# Mutating a minibinder against a YhbY family RNA-binding protein

The target was a YhbY family RNA-binding protein from Lactobacillaceae, possibly a single domain of it: MNFKTKQRKFLMSKAQTMKPIMQIGKMGLTETALEQLVQLIDKRELIKISLLQNTEVTGDEITEILRDFDPAIKVVQVIGSKVILYKKAPKESNRKISVELDSLR

The starting design was a 79-residue helical minibinder: NEEDEKIKEEIIEELKEIAKDFPELYEELVELIKESDVRLVIRVGILLLRGSKIAGDDKEMIEHYIRLAILILRRRNAQ

The two are predicted to dock like this:
């Protein structure tokens, strides 16, 4: 299910001041990049990644790859060269943003 | 069903040219495709067709897309 309006607004406001934690270059989402992305999002729940100017891969293509790779990863927004991603942490001790998000009906 | 299997066989044939320089990866890809849901196979096929167009003659980049397809199929089959 997609985010409700209040939930999307909350995630976007949290992401607004975030710096990209990861950059995607010419080769796009490599195996190594996917492994790194999963480790980061499993702990942080909300991350921003950027597409470098030399990549031919679009944010929509990144979205499609991630959805096929891990359906629990949700795309909050694609804005220019930035992609904002959310995943509820599988480990309860890492659930911080998801706790507040789930309280927003 | 019979239509799903026909679609998979068509995709397998299309991928033969893309993966011609990587016969071992092609064999693995075929095995994974046969065991996968047809909708996922179609999406992986599209990924490989687009990747092949971007890569052109760049074998390293073609290999990257093939390995990415294998990774996706393996992950989804293992659930």
């Amino acid at each position: 299910m997609n985010f409700k309006t209040k939930q999307r607004k909350f995630l976007m406001s949290k992401a607004q001041t975030m710096k990209p934690i990861m950059q995607i270059g010419k080769m796009g989402l490599t195996e190594t990049a996917l492994e790194q992305l999963v480790q980061l999002i499993d702990k942080r729940e909300l991350i921003k990644i950027s597409l470098l100017q030399n990549t031919e891969v679009t944010g929509d293509e990144i979205t499609e790859i991630l959805r096929d790779f891990d359906p629990a990863i949700k795309v909050v927004q694609v804005i220019g060269s930035k992609v904002i991603l959310y995943k509820k942490a599988p480990k309860e001790s890492n659930r911080k943003i998801s706790v507040e998000l789930d309280s927003l009906r | 069903n019979e239509e799903d299997e026909k679609i998979k066989e068509e995709i397998i044939e299309e991928l033969k040219e893309i993966a011609k320089d990587f016969p071992e990866l092609y064999e693995e890809l075929v095995e994974l495709i046969k065991e996968s849901d047809v909708r996922l196979v179609i999406r992986v096929g599209i990924l490989l067709l687009r990747g092949s167009k971007i890569a052109g003659d760049d074998k390293e980049m073609i290999e990257h897309y093939i390995r990415l397809a294998i990774l996706i199929l393996r992950r989804r089959n293992a659930q």

The site combined acidic and hydrophobic surfaces. On the target, one helix presented E61, E64, I65, D68 and F69, followed by D70 and P71 in a loop. Nearby lay the loop residues E56 and V57, and a second loop, K26 to T30, that led into a helix carrying E31, L34 and E35.

The binder met this surface with its helices 3 and 4. From helix 3, R43 and R50 formed salt bridges with target D68 and E64, respectively, while L47 lay against target I65. Helix 4 ran from target M27 at one end to target D70 and P71 at the other.

All structures and outcomes here were predicted by computer, not measured in experiments. Each design was built on and compared with the best one so far, called the working design. Mutations always refer to the binder.

## Design 1: H64N

H64, on binder helix 4, rested against target M27 and T30 and hydrogen-bonded to the M27 backbone. The predicted binding outlook for H64N was strongly positive, and it became the working design.

Asparagine stayed against M27 and T30 without the hydrogen bond. Binder E60 gained contact with target M27, while binder L40, I54 and L71 drew back from target D68, E56 and F69, respectively. These contacts did not explain so large a gain, though a slimmer side chain may have fitted beside the loop more easily than a ring.

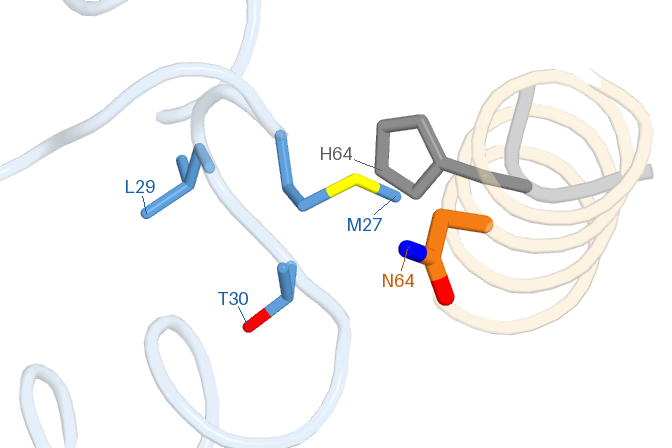
H64N beside target M27, L29 and T30, with the old side chain in gray, the new one in orange and target residues in blue. Throughout, dashed lines are the polar contacts of just the one model drawn; a bond that most other predictions lack is treated as absent in the text.

## Design 2: I54K/L71M

I54, on binder helix 3, only grazed target E56, V57 and E61, and L71 on helix 4 lay against target E31. Introduced into this binder, I54K/L71M was a predicted improvement for binding, and both mutations were carried forward.

K54 formed a salt bridge with target E61 and a hydrogen bond to the backbone of target E56. M71 kept target E31 and also reached L34, E35 and F69. Elsewhere, binder L40 regained target D68 and binder L68 lost target L34. Lysine plausibly suited the acidic patch and flexible methionine the uneven surface between target helices, but their contributions could not be separated.

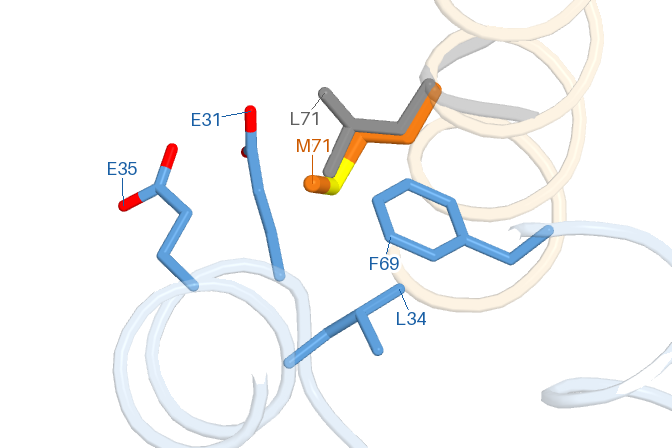
L71M with target E31, L34, E35 and F69.

## Design 3: I33M/S36A

Neither I33, on binder helix 2, nor S36, in the following loop, had lasting contact with the target. I33M/S36A made predicted binding little different and was not kept. The new side chains also stayed clear of the target, which probably explained the lack of effect.

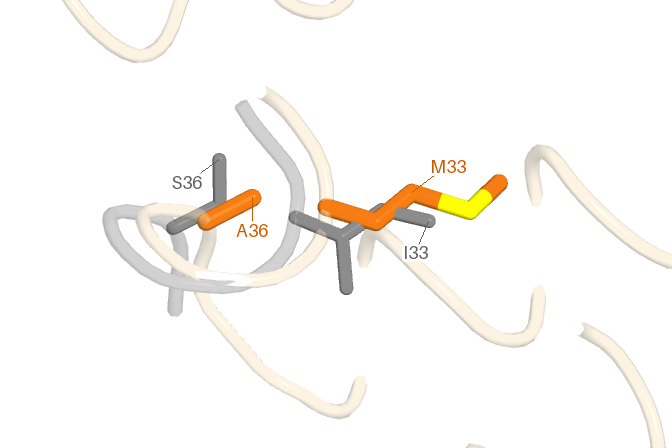
I33M and S36A, with no target residue near enough to draw.

## Design 4: K54A/M71F

Binder K54 engaged target E61 and the E56 backbone, while binder M71 sat against target E31, L34, E35 and F69. By the prediction, K54A/M71F strongly disfavored complex formation, so the working design was unchanged.

A54 had no stable contact with the target, whereas F71 touched the same residues as methionine had. Losing the lysine's salt bridge and hydrogen bond was the more visible explanation, although a poor fit of the rigid ring could not be excluded.

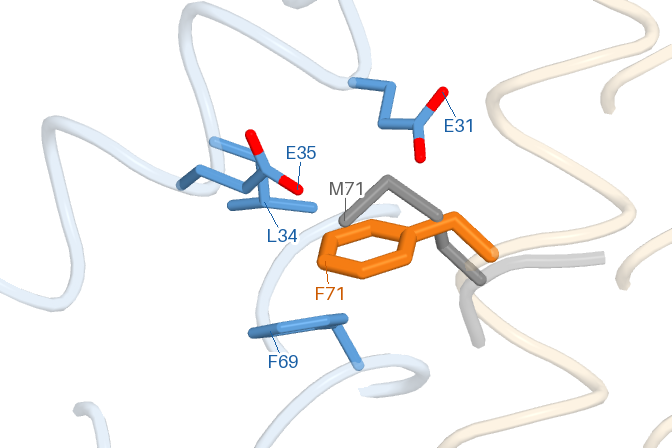
M71F with target E31, L34, E35 and F69.

## Design 5: I18V

I18 lay on binder helix 1, outside the interface. Scoring I18V suggested essentially unchanged binding to the target, and the mutation was dropped. Valine made no steady contact either, and the binder apparently tolerated a slightly smaller hydrophobic residue there.

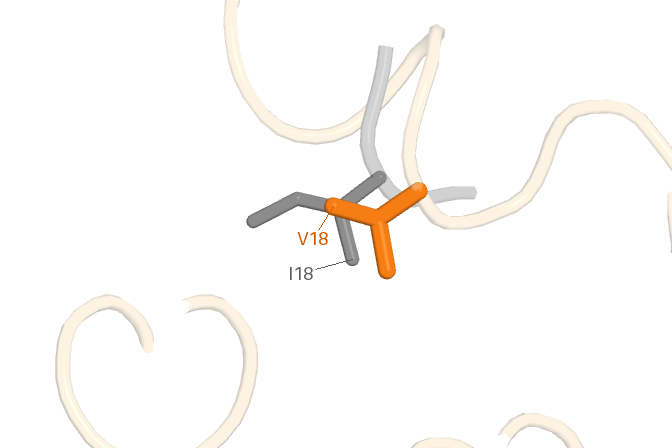
I18V, with no target residue within drawing range.

## Design 6: L68F/R75M

On binder helix 4, L68 touched target I65. R75 lay against target F69 and formed a salt bridge with D70, but also came near the like charge of target K87. As a result of L68F/R75M, predicted affinity fell sharply, and neither mutation was kept.

The binder could no longer be placed on the target with confidence, so no new contacts could be read. Phenylalanine may have crowded the middle of the interface, or methionine may have removed a useful charge beside target D70.

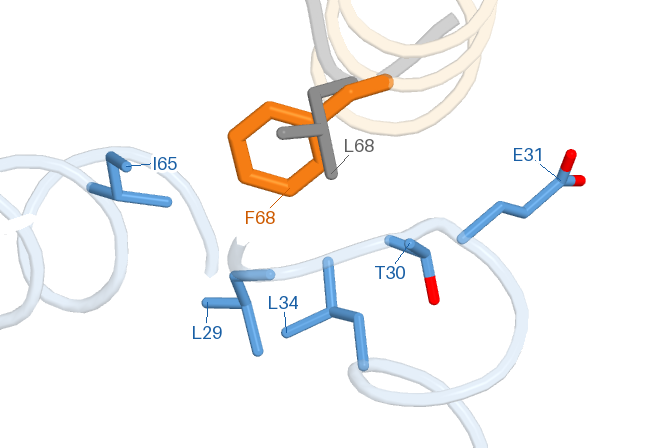
L68F with target L29, T30, E31, L34 and I65.

## Design 7: N64W

Binder N64 sat against target M27 and T30. The computed binding outlook for N64W was strongly negative, and asparagine stayed.

Tryptophan touched target M27, L29 and V57, and the surrounding contacts shifted. Binder M61 reached target E56, binder R75 reached target V38, and binder M71 traded target F69 for T30. Binder L40 lost target D68. The large ring probably pushed the binder out of its favored position, at a cost that new hydrophobic contacts did not repay.

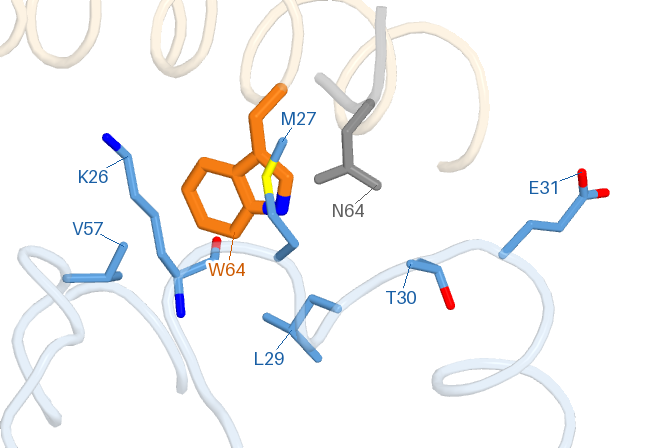
N64W with target K26, M27, L29, T30, E31 and V57.

## Design 8: K34R

K34, on binder helix 2, had no regular partner on the target. Introduced into this binder, K34R was a roughly neutral change for predicted binding and was set aside. Arginine kept the charge and likewise found no partner, so the interface presumably had little reason to respond.

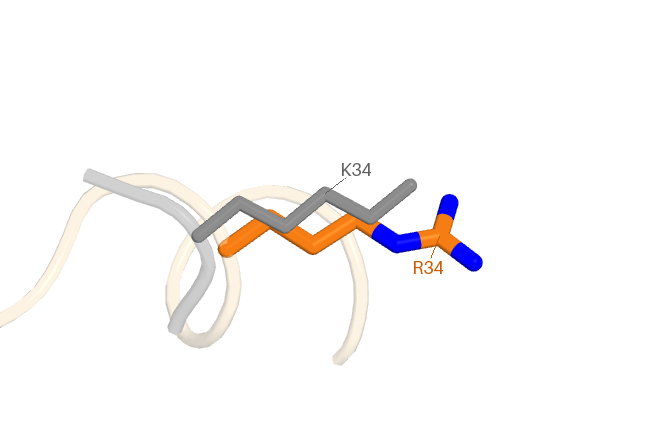
K34R, with no target residue close enough to show.

## Design 9: N64K/R75K

Binder N64 still rested on target M27 and T30. Binder R75 lay against target F69 and paired with D70, close to the positive target K87. N64K/R75K made predicted binding much stronger, and this became the working design.

K64 touched target T30, hydrogen-bonded to the backbone of target M27 and formed a salt bridge with target E56. Other binder residues gathered around that glutamate: K54 added a salt bridge, Y65 a hydrogen bond and M61 a packing contact. K75 stayed on target F69 and D70, without the salt bridge but also without the close approach to K87.

A slender, positive side chain at binder position 64 probably helped organize the network around target E56. Reduced repulsion at position 75 may also have mattered, and neither mutation was tested alone.

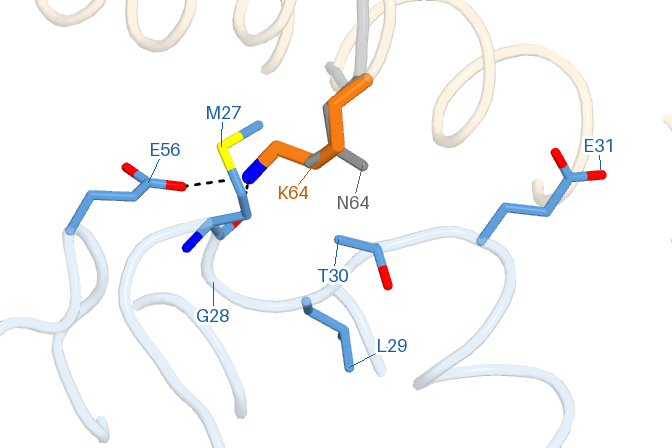
N64K with target M27, G28, L29, T30, E31 and E56.

## Design 10: K54R

Binder K54 now formed salt bridges with target E56 and E61 and hydrogen-bonded to the E56 backbone. K54R was predicted to strongly disfavor complex formation, and lysine was retained.

Arginine kept the salt bridge to target E61, which binder R50 also gained, but merely leaned on E56. Binder M61, K64 and Y65 lost their packing contact, salt bridge and hydrogen bond with target E56. Positive charge alone was evidently not enough: the broad guanidinium group probably could not take the place of lysine's compact tip in this network.

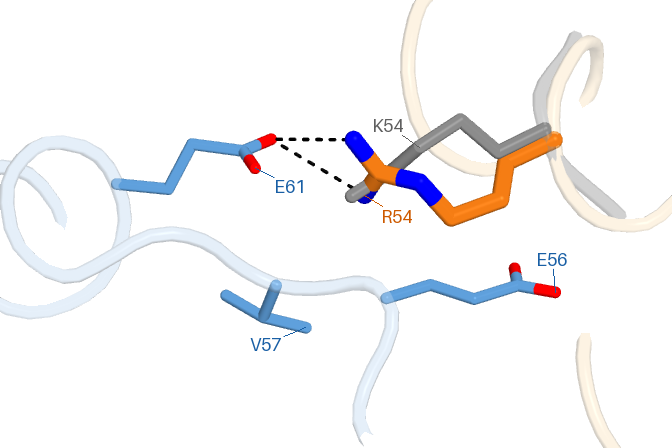
K54R with target E56, V57 and E61.

## Design 11: R43Y/K54Y

On binder helix 3, R43 lay against target D68 and formed a salt bridge with it, while K54 held target E56 and E61. Scoring R43Y/K54Y suggested far poorer binding to the target, and the pair was discarded.

No reliable bound arrangement emerged. Both mutations put an uncharged ring where a positive group had met a carboxylate, which probably weakened the helix's hold. Position 54 had already proved sensitive on its own, so the effect of R43Y remained unknown.

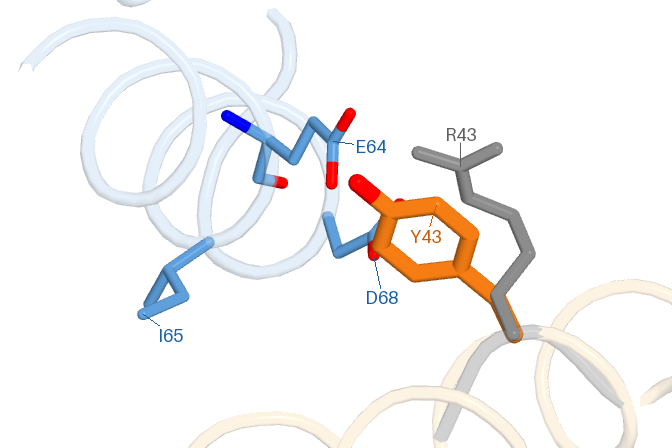
R43Y, with the variant overlaid on the earlier design's pose, beside target E64, I65 and D68.

## Design 12: Y65R

Y65, on binder helix 4, lay against target E56 and hydrogen-bonded to it. As a result of Y65R, computed affinity decreased greatly, and tyrosine stayed.

Despite its complementary charge, arginine made no lasting contact with the target. Binder K54 also lost its hydrogen bond and salt bridge to target E56, and binder M61 lost contact with that residue. The tyrosine likely helped position the glutamate, and another positive charge near binder K54 and K64 may have been unwelcome.

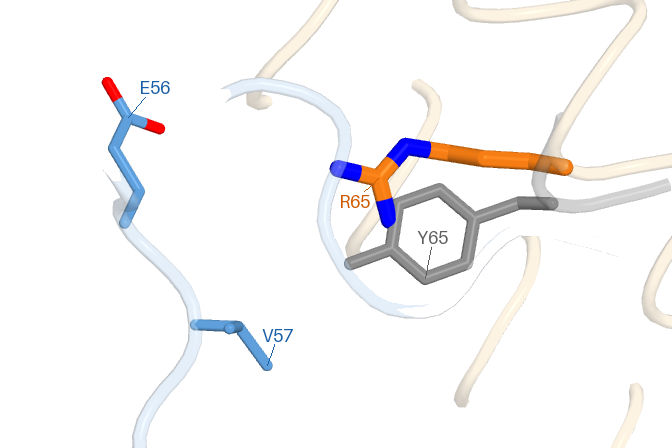
Y65R with target E56 and V57.

## Design 13: R50L/K75L

R50, on binder helix 3, formed a salt bridge with target E64, and K75 on helix 4 rested on target F69 and D70. The predicted binding outlook for R50L/K75L was very poor, and the working design stood.

The prediction did not settle on a trustworthy complex. Both leucines removed positive charge from beside acidic target residues, a plausible cause, though the loss could not be assigned to either one.

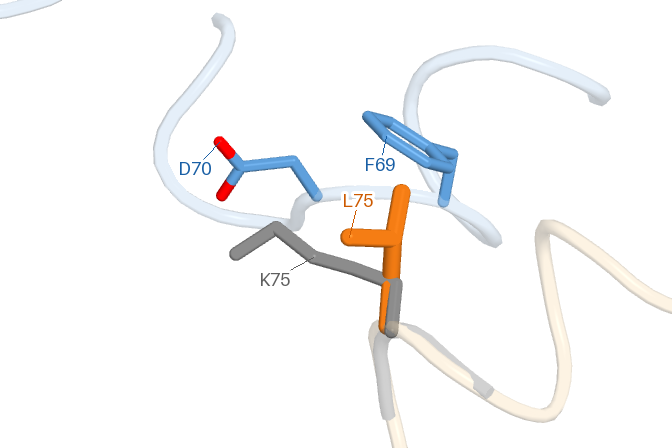
L75 of the K75L mutation, with the variant overlaid on the earlier design's pose, beside target F69 and D70.

## Design 14: R67H/L68S

On binder helix 4, R67 just brushed target E31, and L68 now lay against target L29. Introduced into this binder, R67H/L68S was a major setback for predicted binding and was not adopted.

The binder's placement was again too uncertain to read contacts. Small, polar serine may have left a gap where leucine had covered hydrophobic surface, but the loss of arginine's charge near target E31 could also have contributed.

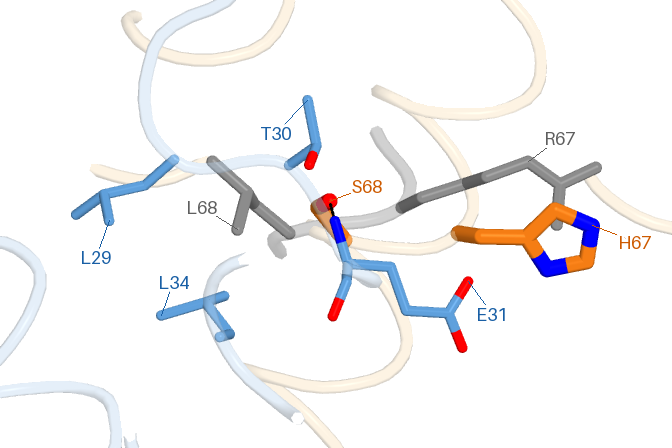
R67H and L68S with target L29, T30, E31 and L34.

## Design 15: E60A

E60, on binder helix 4, lay against target M27. E60A made modelled binding about the same, so glutamate remained.

Alanine scarcely reached target M27, and binder R43 came near the like charge of target R67. Neither change registered clearly, suggesting that the glutamate's contact was dispensable.

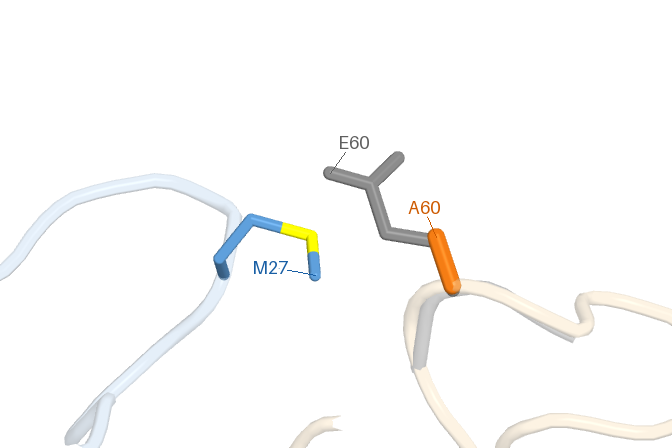
E60A beside target M27.

## Design 16: K54E/M61E

Binder K54 paired with target E56 and E61, and M61 on binder helix 4 lay against target M27 and E56. K54E/M61E likely disfavored complex formation by a wide margin in the prediction, and it was not carried forward.

Neither new glutamate kept steady contact with the target. Binder K64 and Y65 lost their bonds to target E56, and binder E60 left target M27. At the other end, binder R76 gained target F69, and binder K75 approached the like charge of target K87. Repulsion between the new carboxylates and the acidic patch probably broke up the network, although the mutations' shares were not resolved.

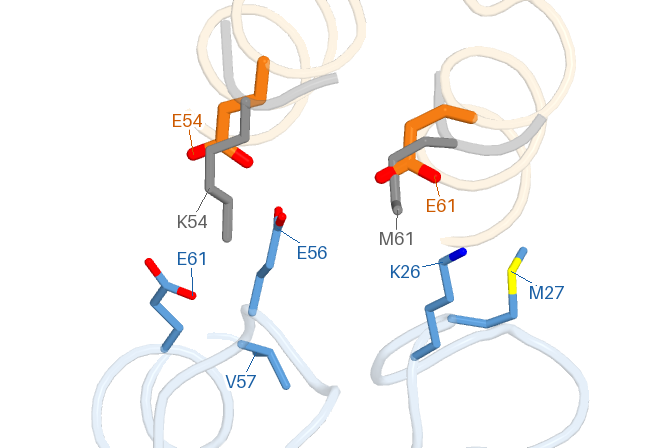
K54E and M61E with target K26, M27, E56, V57 and E61.

## The resulting design

Design 9 was the best overall, carrying I54K, H64K, L71M and R75K relative to the start. Its predicted binding was far better than that of the starting design, and its interface was modelled with confidence.

Its sequence was: NEEDEKIKEEIIEELKEIAKDFPELYEELVELIKESDVRLVIRVGILLLRGSKKAGDDKEMIEKYIRLAIMILRKRNAQ

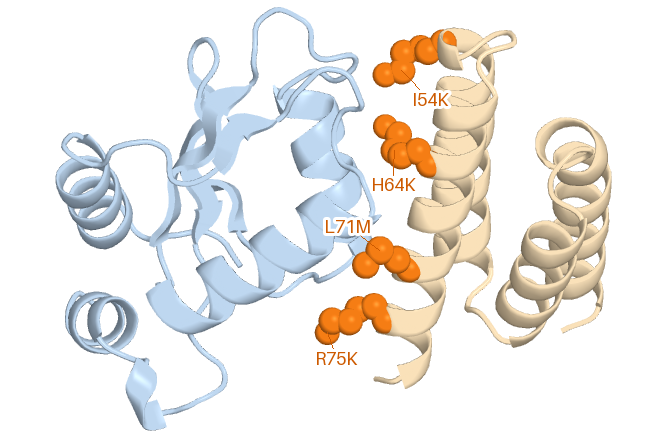
The final complex, with the target in pale blue, the binder in pale orange and the side chains that differ from the start as orange spheres.

## What this target wants from a binder

The predictions favored a closely fitted network around target E56. On the binder, this meant lysine at 54 to bridge target E56 and E61, lysine at 64 to reach E56 and the target M27 backbone, tyrosine at 65 for a hydrogen bond, and methionine at 61 for packing. The clearest evidence came from single mutations at 54, 64 and 65.

The favored design also set positive residues along the target's acidic helix and the loop after it: binder R50 at target E64, R43 at D68, R76 at the D68 backbone and K75 beside D70. Aliphatic side chains filled the space between, with binder L47 on target I65, L68 on L29, M71 on E31 and L34, and I72 on D68 and F69. These positions were changed only in pairs or not at all, so their individual needs were less certain.

The predictions argued against arginine at binder positions 54 or 65 and tryptophan at 64. Paired mutations also cautioned against adding negative charge near target E56, removing the binder's interface cations, or replacing binder L68 with a much larger or smaller residue. The mutations tried at binder positions 18, 33, 34, 36 and 60 made little predicted difference.